Student: The target is a DUF7079 domain-containing protein from an unclassified Pseudomonas.

Target sequence: MIDRERLWLDIAELWLDTEQDEAALRHLAAVLRASGLSREELNAIYLFEVAPLVWPNCWSVAGVWSGFEPSWLIAQCRRNQQRGGWHRLKCRLLRWPMTYANREDWQRVMHML

Starting antibody Fv: VH: EVQLVQSGAEVKKPGASVKVSCKASGYSFTSLFIYWVRQAPGQGLEWIGEIRLPILSTNFNEKFKSRATLTVDTSTSTAYLELSSLRSEDTAVYYCARGYPFRYWGQGTLVTVSS VL: DIQMTQSPSSLSASVGDRVTITCKASQNIYYYVAWFQQKPGKAPKGLIRSSEVLYSGVPSRFSGSGSGTDFTLTISSLQPEDFATYYCQQYFRSPYTFGQGTKVEIK

Tutor: The structures and binding effects we discuss, however plausible, are computed rather than measured.

Student: Numbering each chain sequentially, the first candidate is VH G99S + VL Y32R. Gly99 has no steady contact, while Tyr32 lies against target Gly67 and hydrogen-bonds to the Phe68 backbone. True or false: predicted binding gets worse.

Tutor: False, it improves, and this becomes the template. In a shifted pose, Arg32 forms a salt bridge with target Glu13 and bonds to the Leu9 backbone, while Ser99 grazes Asp17 and Glu19. A positive charge plausibly suits this acidic surface, though either mutation could contribute.

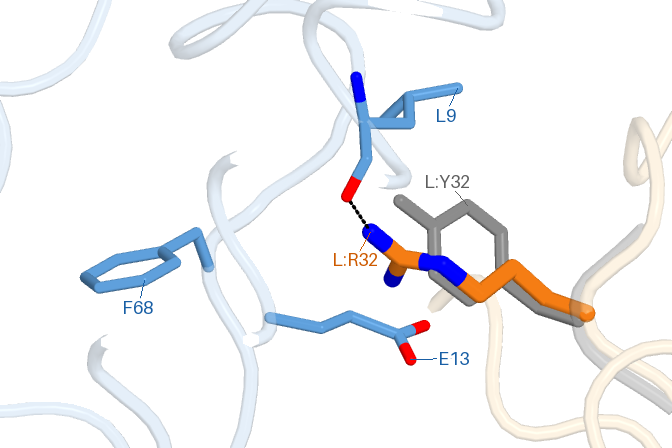
VL Y32R near target Leu9, Glu13 and Phe68, with the old binder overlaid on the new pose, the old side chain gray, the new orange and the target blue. These views use one predicted model apiece and draw its polar contacts as dashes; the description keeps to bonds found in a majority of the models.

Student: VL Val53 rests against target Ala24 and His27. How would VL R32F + V53N, which also replaces that arginine, change the interaction?

Tutor: It is predicted to weaken it greatly, so the template stays. No reliable pose emerges. Phenylalanine cannot pair with Glu13, which is one possible cause.

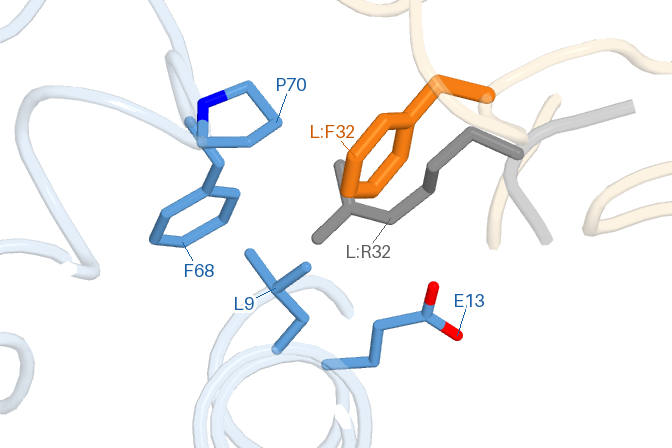
VL R32F with target Leu9, Glu13, Phe68 and Pro70.

Student: VH Tyr35 contacts target Asp17 and Ser66, and VL Arg93 pairs with Glu69 and bonds to Ser71. Does VH Y35K + VL R93K help or hurt?

Tutor: It hurts in the prediction, and we drop it. Neither lysine holds a steady contact. Positive charge alone seems insufficient, perhaps because lysine lacks tyrosine's ring and arginine's broad hydrogen-bonding tip.

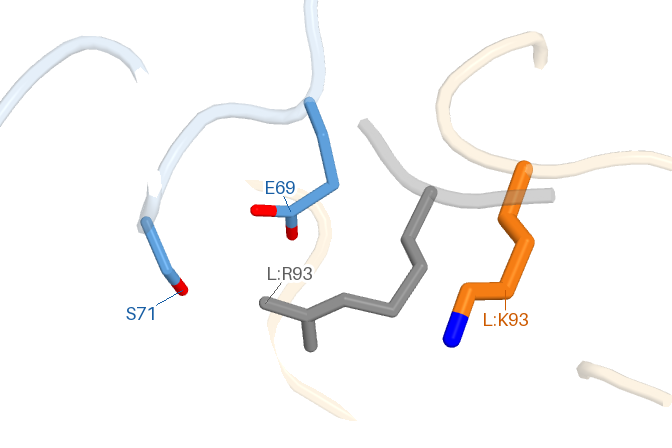
VL R93K with target Glu69 and Ser71.

Student: VH Arg103 forms a salt bridge with target Glu19, and VL Tyr96 hydrogen-bonds to Ser66. Should VH R103V + VL Y96L bind worse than the template?

Tutor: Yes, it is expected to bind far worse, and is set aside. There is no trustworthy pose. Both replacements remove polar groups, but we cannot tell which loss matters.

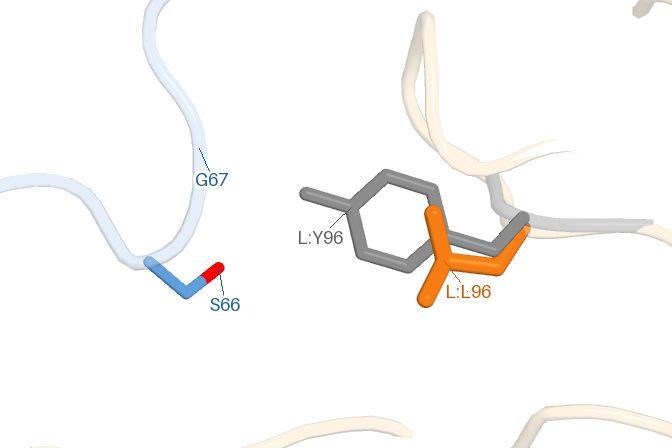
VL Y96L, overlaid on the earlier pose, with target Ser66 and Gly67.

Student: VH R103T + VL V53G also gives up the Glu19 bridge, along with the valine against target Ala24 and His27. Where does it land relative to the template?

Tutor: Above it in the predictions, so it takes over. Thr103 only brushes target Asp21, and Gly53 brushes His27. The pose shifts, and VH Ser31 gains hydrogen bonds to Leu16 and Thr18. Smaller residues may let the binder settle differently; evidently neither Arg103 nor Val53 is indispensable.

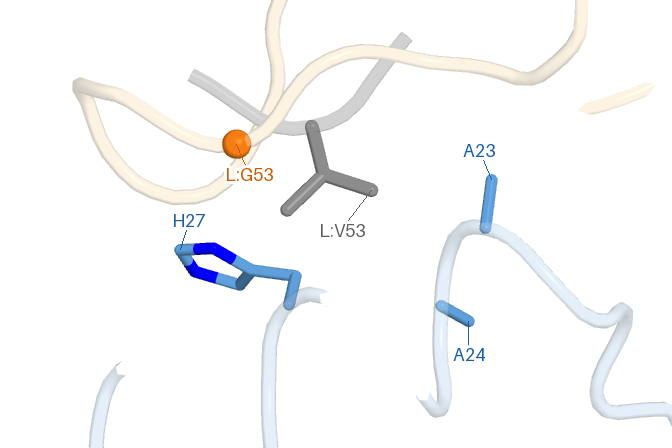
VL V53G with target Ala23, Ala24 and His27.

Student: VH Pro54 has no steady contact, and VL Glu52 pairs with target Arg6. True or false: VH P54R + VL E52D lowers predicted affinity.

Tutor: False, it rises, and this is our new template. Arg54 forms a salt bridge with target Asp17 and bonds to the Asn57 backbone. The shorter Asp52 keeps Arg6 and adds a hydrogen bond to His27. Both match the local charge, which probably helps. VH Ser31 loses its new bonds, while VH Tyr100 gains contact with Thr18.

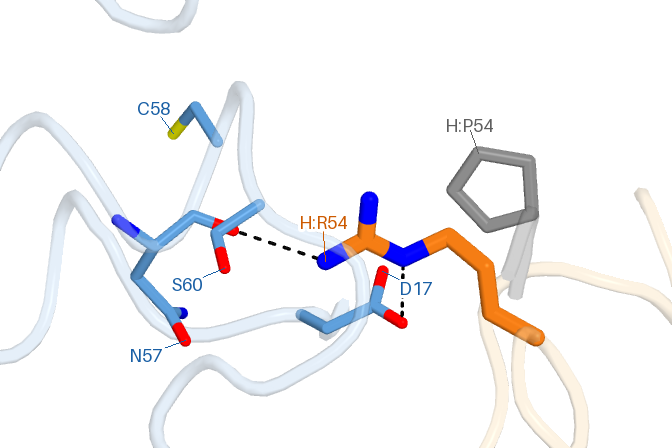
VH P54R with target Asp17, Asn57, Cys58 and Ser60.

Student: That Tyr100 also bonds to target Glu13 and lies against Leu16 and Ser66. VL Tyr31 bonds to Asp3 and leans on Arg6. What would VH Y100N + VL Y31H do?

Tutor: It would sharply weaken modelled binding, so we keep the template. His31 still engages Arg6, but Asn100 hardly reaches Thr18. Asparagine is probably too small to replace the ring and its distant hydroxyl, though the lost Asp3 bond may also count.

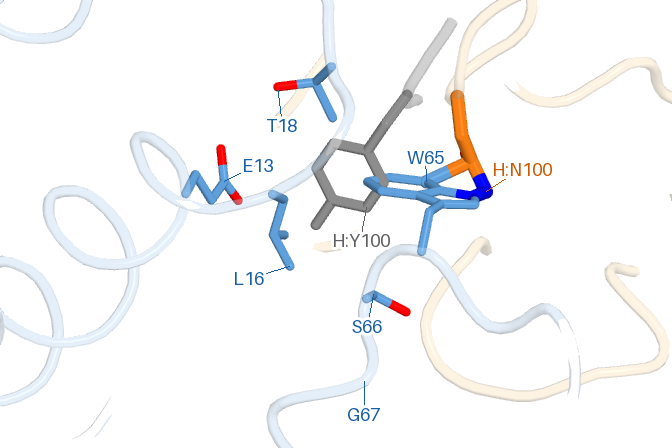
VH Y100N with target Glu13, Leu16, Thr18 and Ser66.

Student: VH Leu32 skims target Asp17 and Glu19, and VL Phe92 sits against Pro70. Is VH L32I + VL F92W a help or a hindrance?

Tutor: A predicted hindrance, and we leave it behind. Ile32 gains a backbone bond with Asp17, and Trp92 touches Leu9 as well as Pro70. However, VL Tyr30 loses Pro70, so the larger ring may be crowding its neighbour.

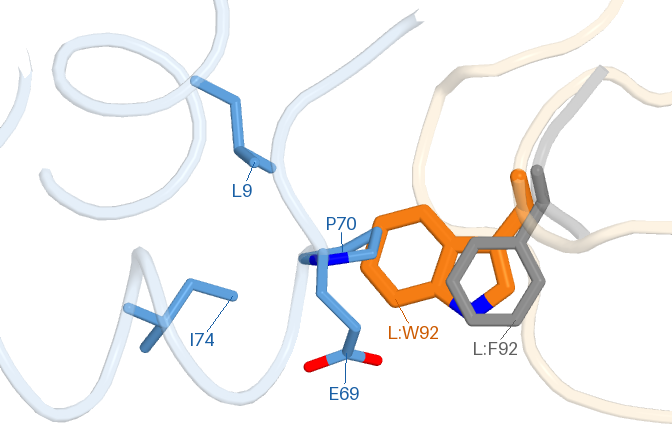
VL F92W with target Leu9, Glu69, Pro70 and Ile74.

Student: VL Ser50 hydrogen-bonds to target Arg6 through both backbone and side chain, and VL Tyr96 now only grazes Ser66. Should we expect worse binding from VL S50T + Y96T?

Tutor: Yes, far worse in the model, so the template stands. Thr50 retains only the backbone bond, Thr96 has no steady contact, and VH Tyr100 loses Glu13 and Leu16. Tyr96 might support the neighbouring heavy-chain loop, or threonine's extra methyl might disturb the fit at Arg6.

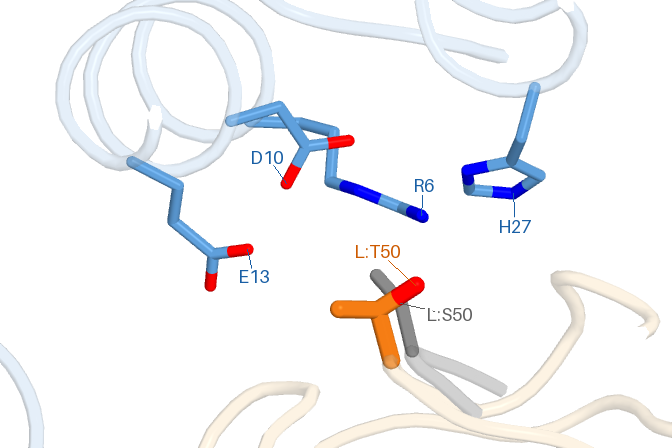
VL S50T with target Arg6, Asp10, Glu13 and His27.

Student: VL Asp52 holds target Arg6 and His27, while VL Tyr55 brushes Ala23. Where does VL D52A + Y55G rank?

Tutor: Far below the template in predicted binding, and it is discarded. No dependable pose is found. Alanine cannot make aspartate's polar contacts, although removing the tyrosine could also disturb its loop.

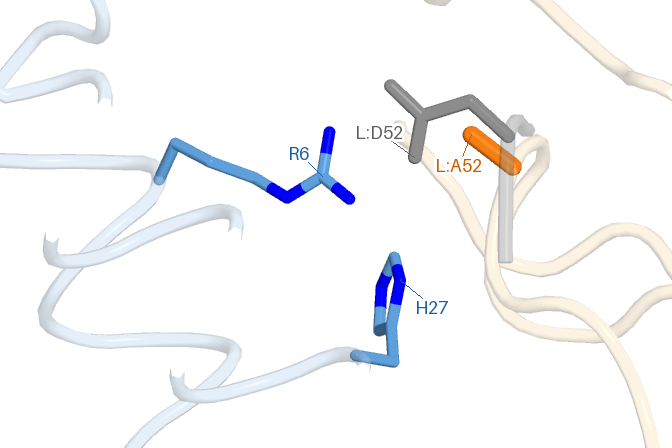
VL D52A with target Arg6 and His27.

Student: VL Arg32 pairs with target Glu13 and bonds to the Phe68 backbone. Framework VL Arg49 pairs with Asp21 and rests on Ala24. True or false: VL R32L + R49D binds less well.

Tutor: True, by a wide predicted margin, so nothing carries forward. The pose is different, with Leu32 against target Ile2, Ala30, Val31 and Ala34, and Asp49 bonded to His27. Removing both positive charges probably undermines the fit to the acidic patch.

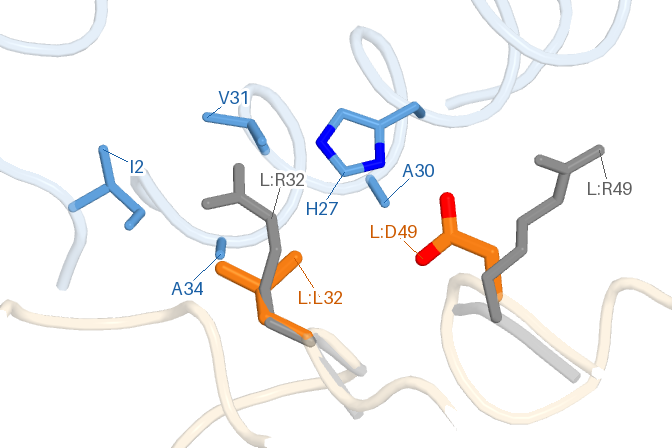
VL R32L + R49D, with the old binder overlaid on the new pose, near target Ile2, His27, Ala30, Val31 and Ala34.

Student: VL Tyr31 contacts target Asp3 and Arg6, and VL Phe92 contacts Pro70. How would VL Y31E + F92W affect binding?

Tutor: The prediction is a steep decline, leaving the template in place. Trp92 spreads over target Gly67, Phe68 and Pro70, but Glu31 scarcely touches Arg6, and VL Ser50 loses its side-chain bond there. Glutamate may be repelled by Asp3, and it offers no ring for Arg6 to lie against.

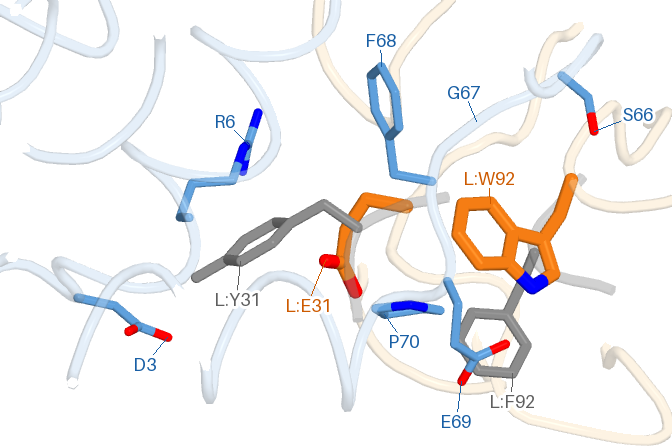
VL Y31E + F92W with target Asp3, Arg6, Gly67, Phe68 and Pro70.

Student: VH Arg54 engages target Asp17 and Asn57, and VH Tyr100 spans Glu13, Leu16, Thr18 and Ser66. Does VH R54T + Y100N help or hurt?

Tutor: It hurts badly in the model and is not kept. Thr54 makes no steady contact, while Asn100 bonds to the Asp17 and Ser66 backbones. These bonds apparently cannot make up for losing the salt bridge and the ring.

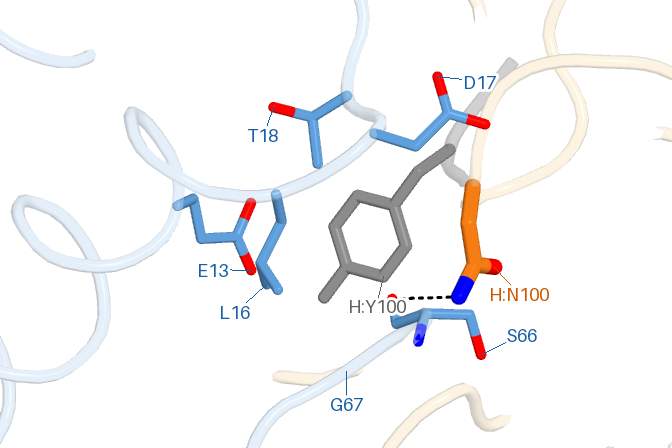
VH Y100N with target Glu13, Leu16, Asp17, Thr18 and Ser66.

Student: VL Tyr30 covers target Leu9, Pro70 and Ile74, and VL Tyr55 skims Ala23. Should VL Y30T + Y55E bind worse?

Tutor: Yes, it is computed to bind much worse, so the template remains. Thr30 keeps Leu9 and Pro70 but misses Ile74, and Glu55 still only skims Ala23. VH Tyr100 also loses Glu13 and Leu16. Poorer hydrophobic coverage or an added negative charge near an acidic surface could be responsible.

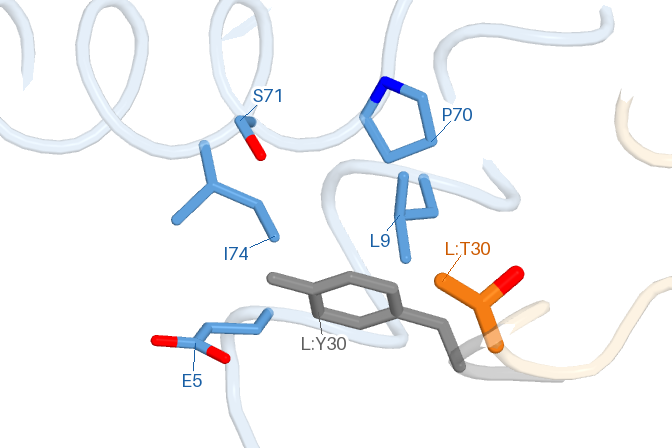
VL Y30T with target Leu9, Pro70 and Ile74.

Student: With VH Leu32 grazing target Asp17 and Glu19, and VL Phe92 against Pro70, where does VH L32S + VL F92A land?

Tutor: Above the template in predicted binding, and we keep it. Ser32 makes a backbone bond with Asp17 and a hydrogen bond to Glu19, while Ala92 barely reaches Pro70. VH Arg52 gains contacts with Asp17 and Asn57. Isoleucine made that backbone bond too, so serine's hydroxyl may be the useful difference, though the smaller VL residue could also help.

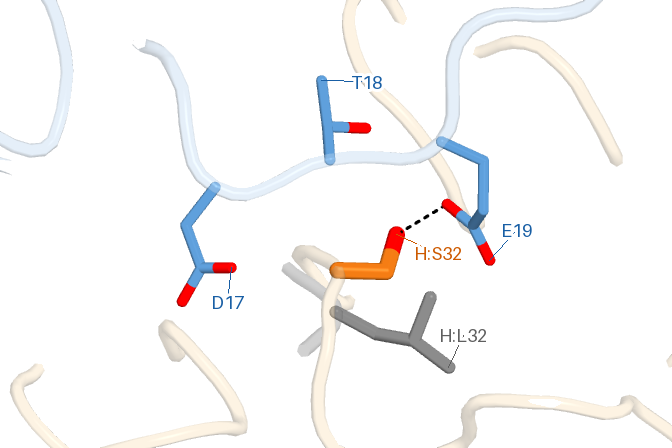
VH L32S with target Asp17, Thr18 and Glu19.

Student: Which design is best overall?

Tutor: That last one, with a confidently modelled interface and far better predicted binding than the start. It carries VH L32S + P54R + G99S + R103T and VL Y32R + E52D + V53G + F92A.

Final sequence: VH: EVQLVQSGAEVKKPGASVKVSCKASGYSFTSSFIYWVRQAPGQGLEWIGEIRLRILSTNFNEKFKSRATLTVDTSTSTAYLELSSLRSEDTAVYYCARSYPFTYWGQGTLVTVSS VL: DIQMTQSPSSLSASVGDRVTITCKASQNIYYRVAWFQQKPGKAPKGLIRSSDGLYSGVPSRFSGSGSGTDFTLTISSLQPEDFATYYCQQYARSPYTFGQGTKVEIK

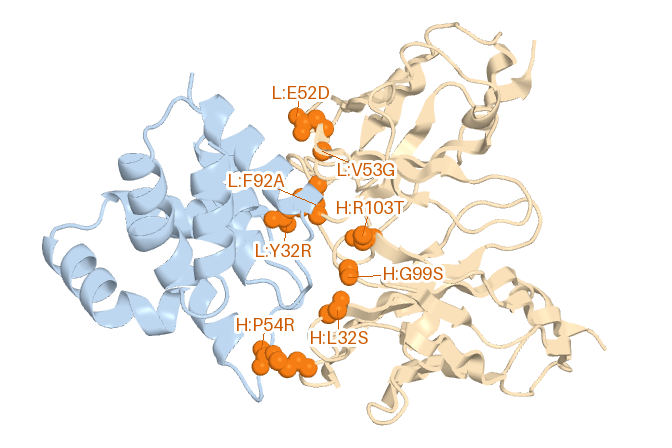
The final complex, with the target pale blue, the binder pale orange and the mutated side chains as orange spheres.

Student: What does this target want from a binder?

Tutor: The mutations came in pairs, so individual roles are inferences. The predictions favor arginines facing its acidic residues: VL Arg32 at Glu13, VL Arg49 at Asp21, VH Arg52 and Arg54 at Asp17, and VH Arg98 at Glu19. Small hydroxyls at VH Ser32 and Ser99 also suit Glu19. Target Arg6 takes an acid and a hydroxyl, VL Asp52 and Ser50.

They also favor tyrosines: VH Tyr100 across target Glu13, Leu16 and Thr18, VL Tyr30 over Leu9, Pro70 and Ile74, and VL Tyr31 beside Asp3 and Arg6. Small residues suffice at VH 103, VL 53 and VL 92.

They argue against removing the charge at VL 32 or VL 52, shrinking those tyrosines, or putting tryptophan at VL 92. Be wary too of replacing VL Tyr55 or Tyr96: they hardly touch the target, yet every candidate that changes either is predicted to bind far worse.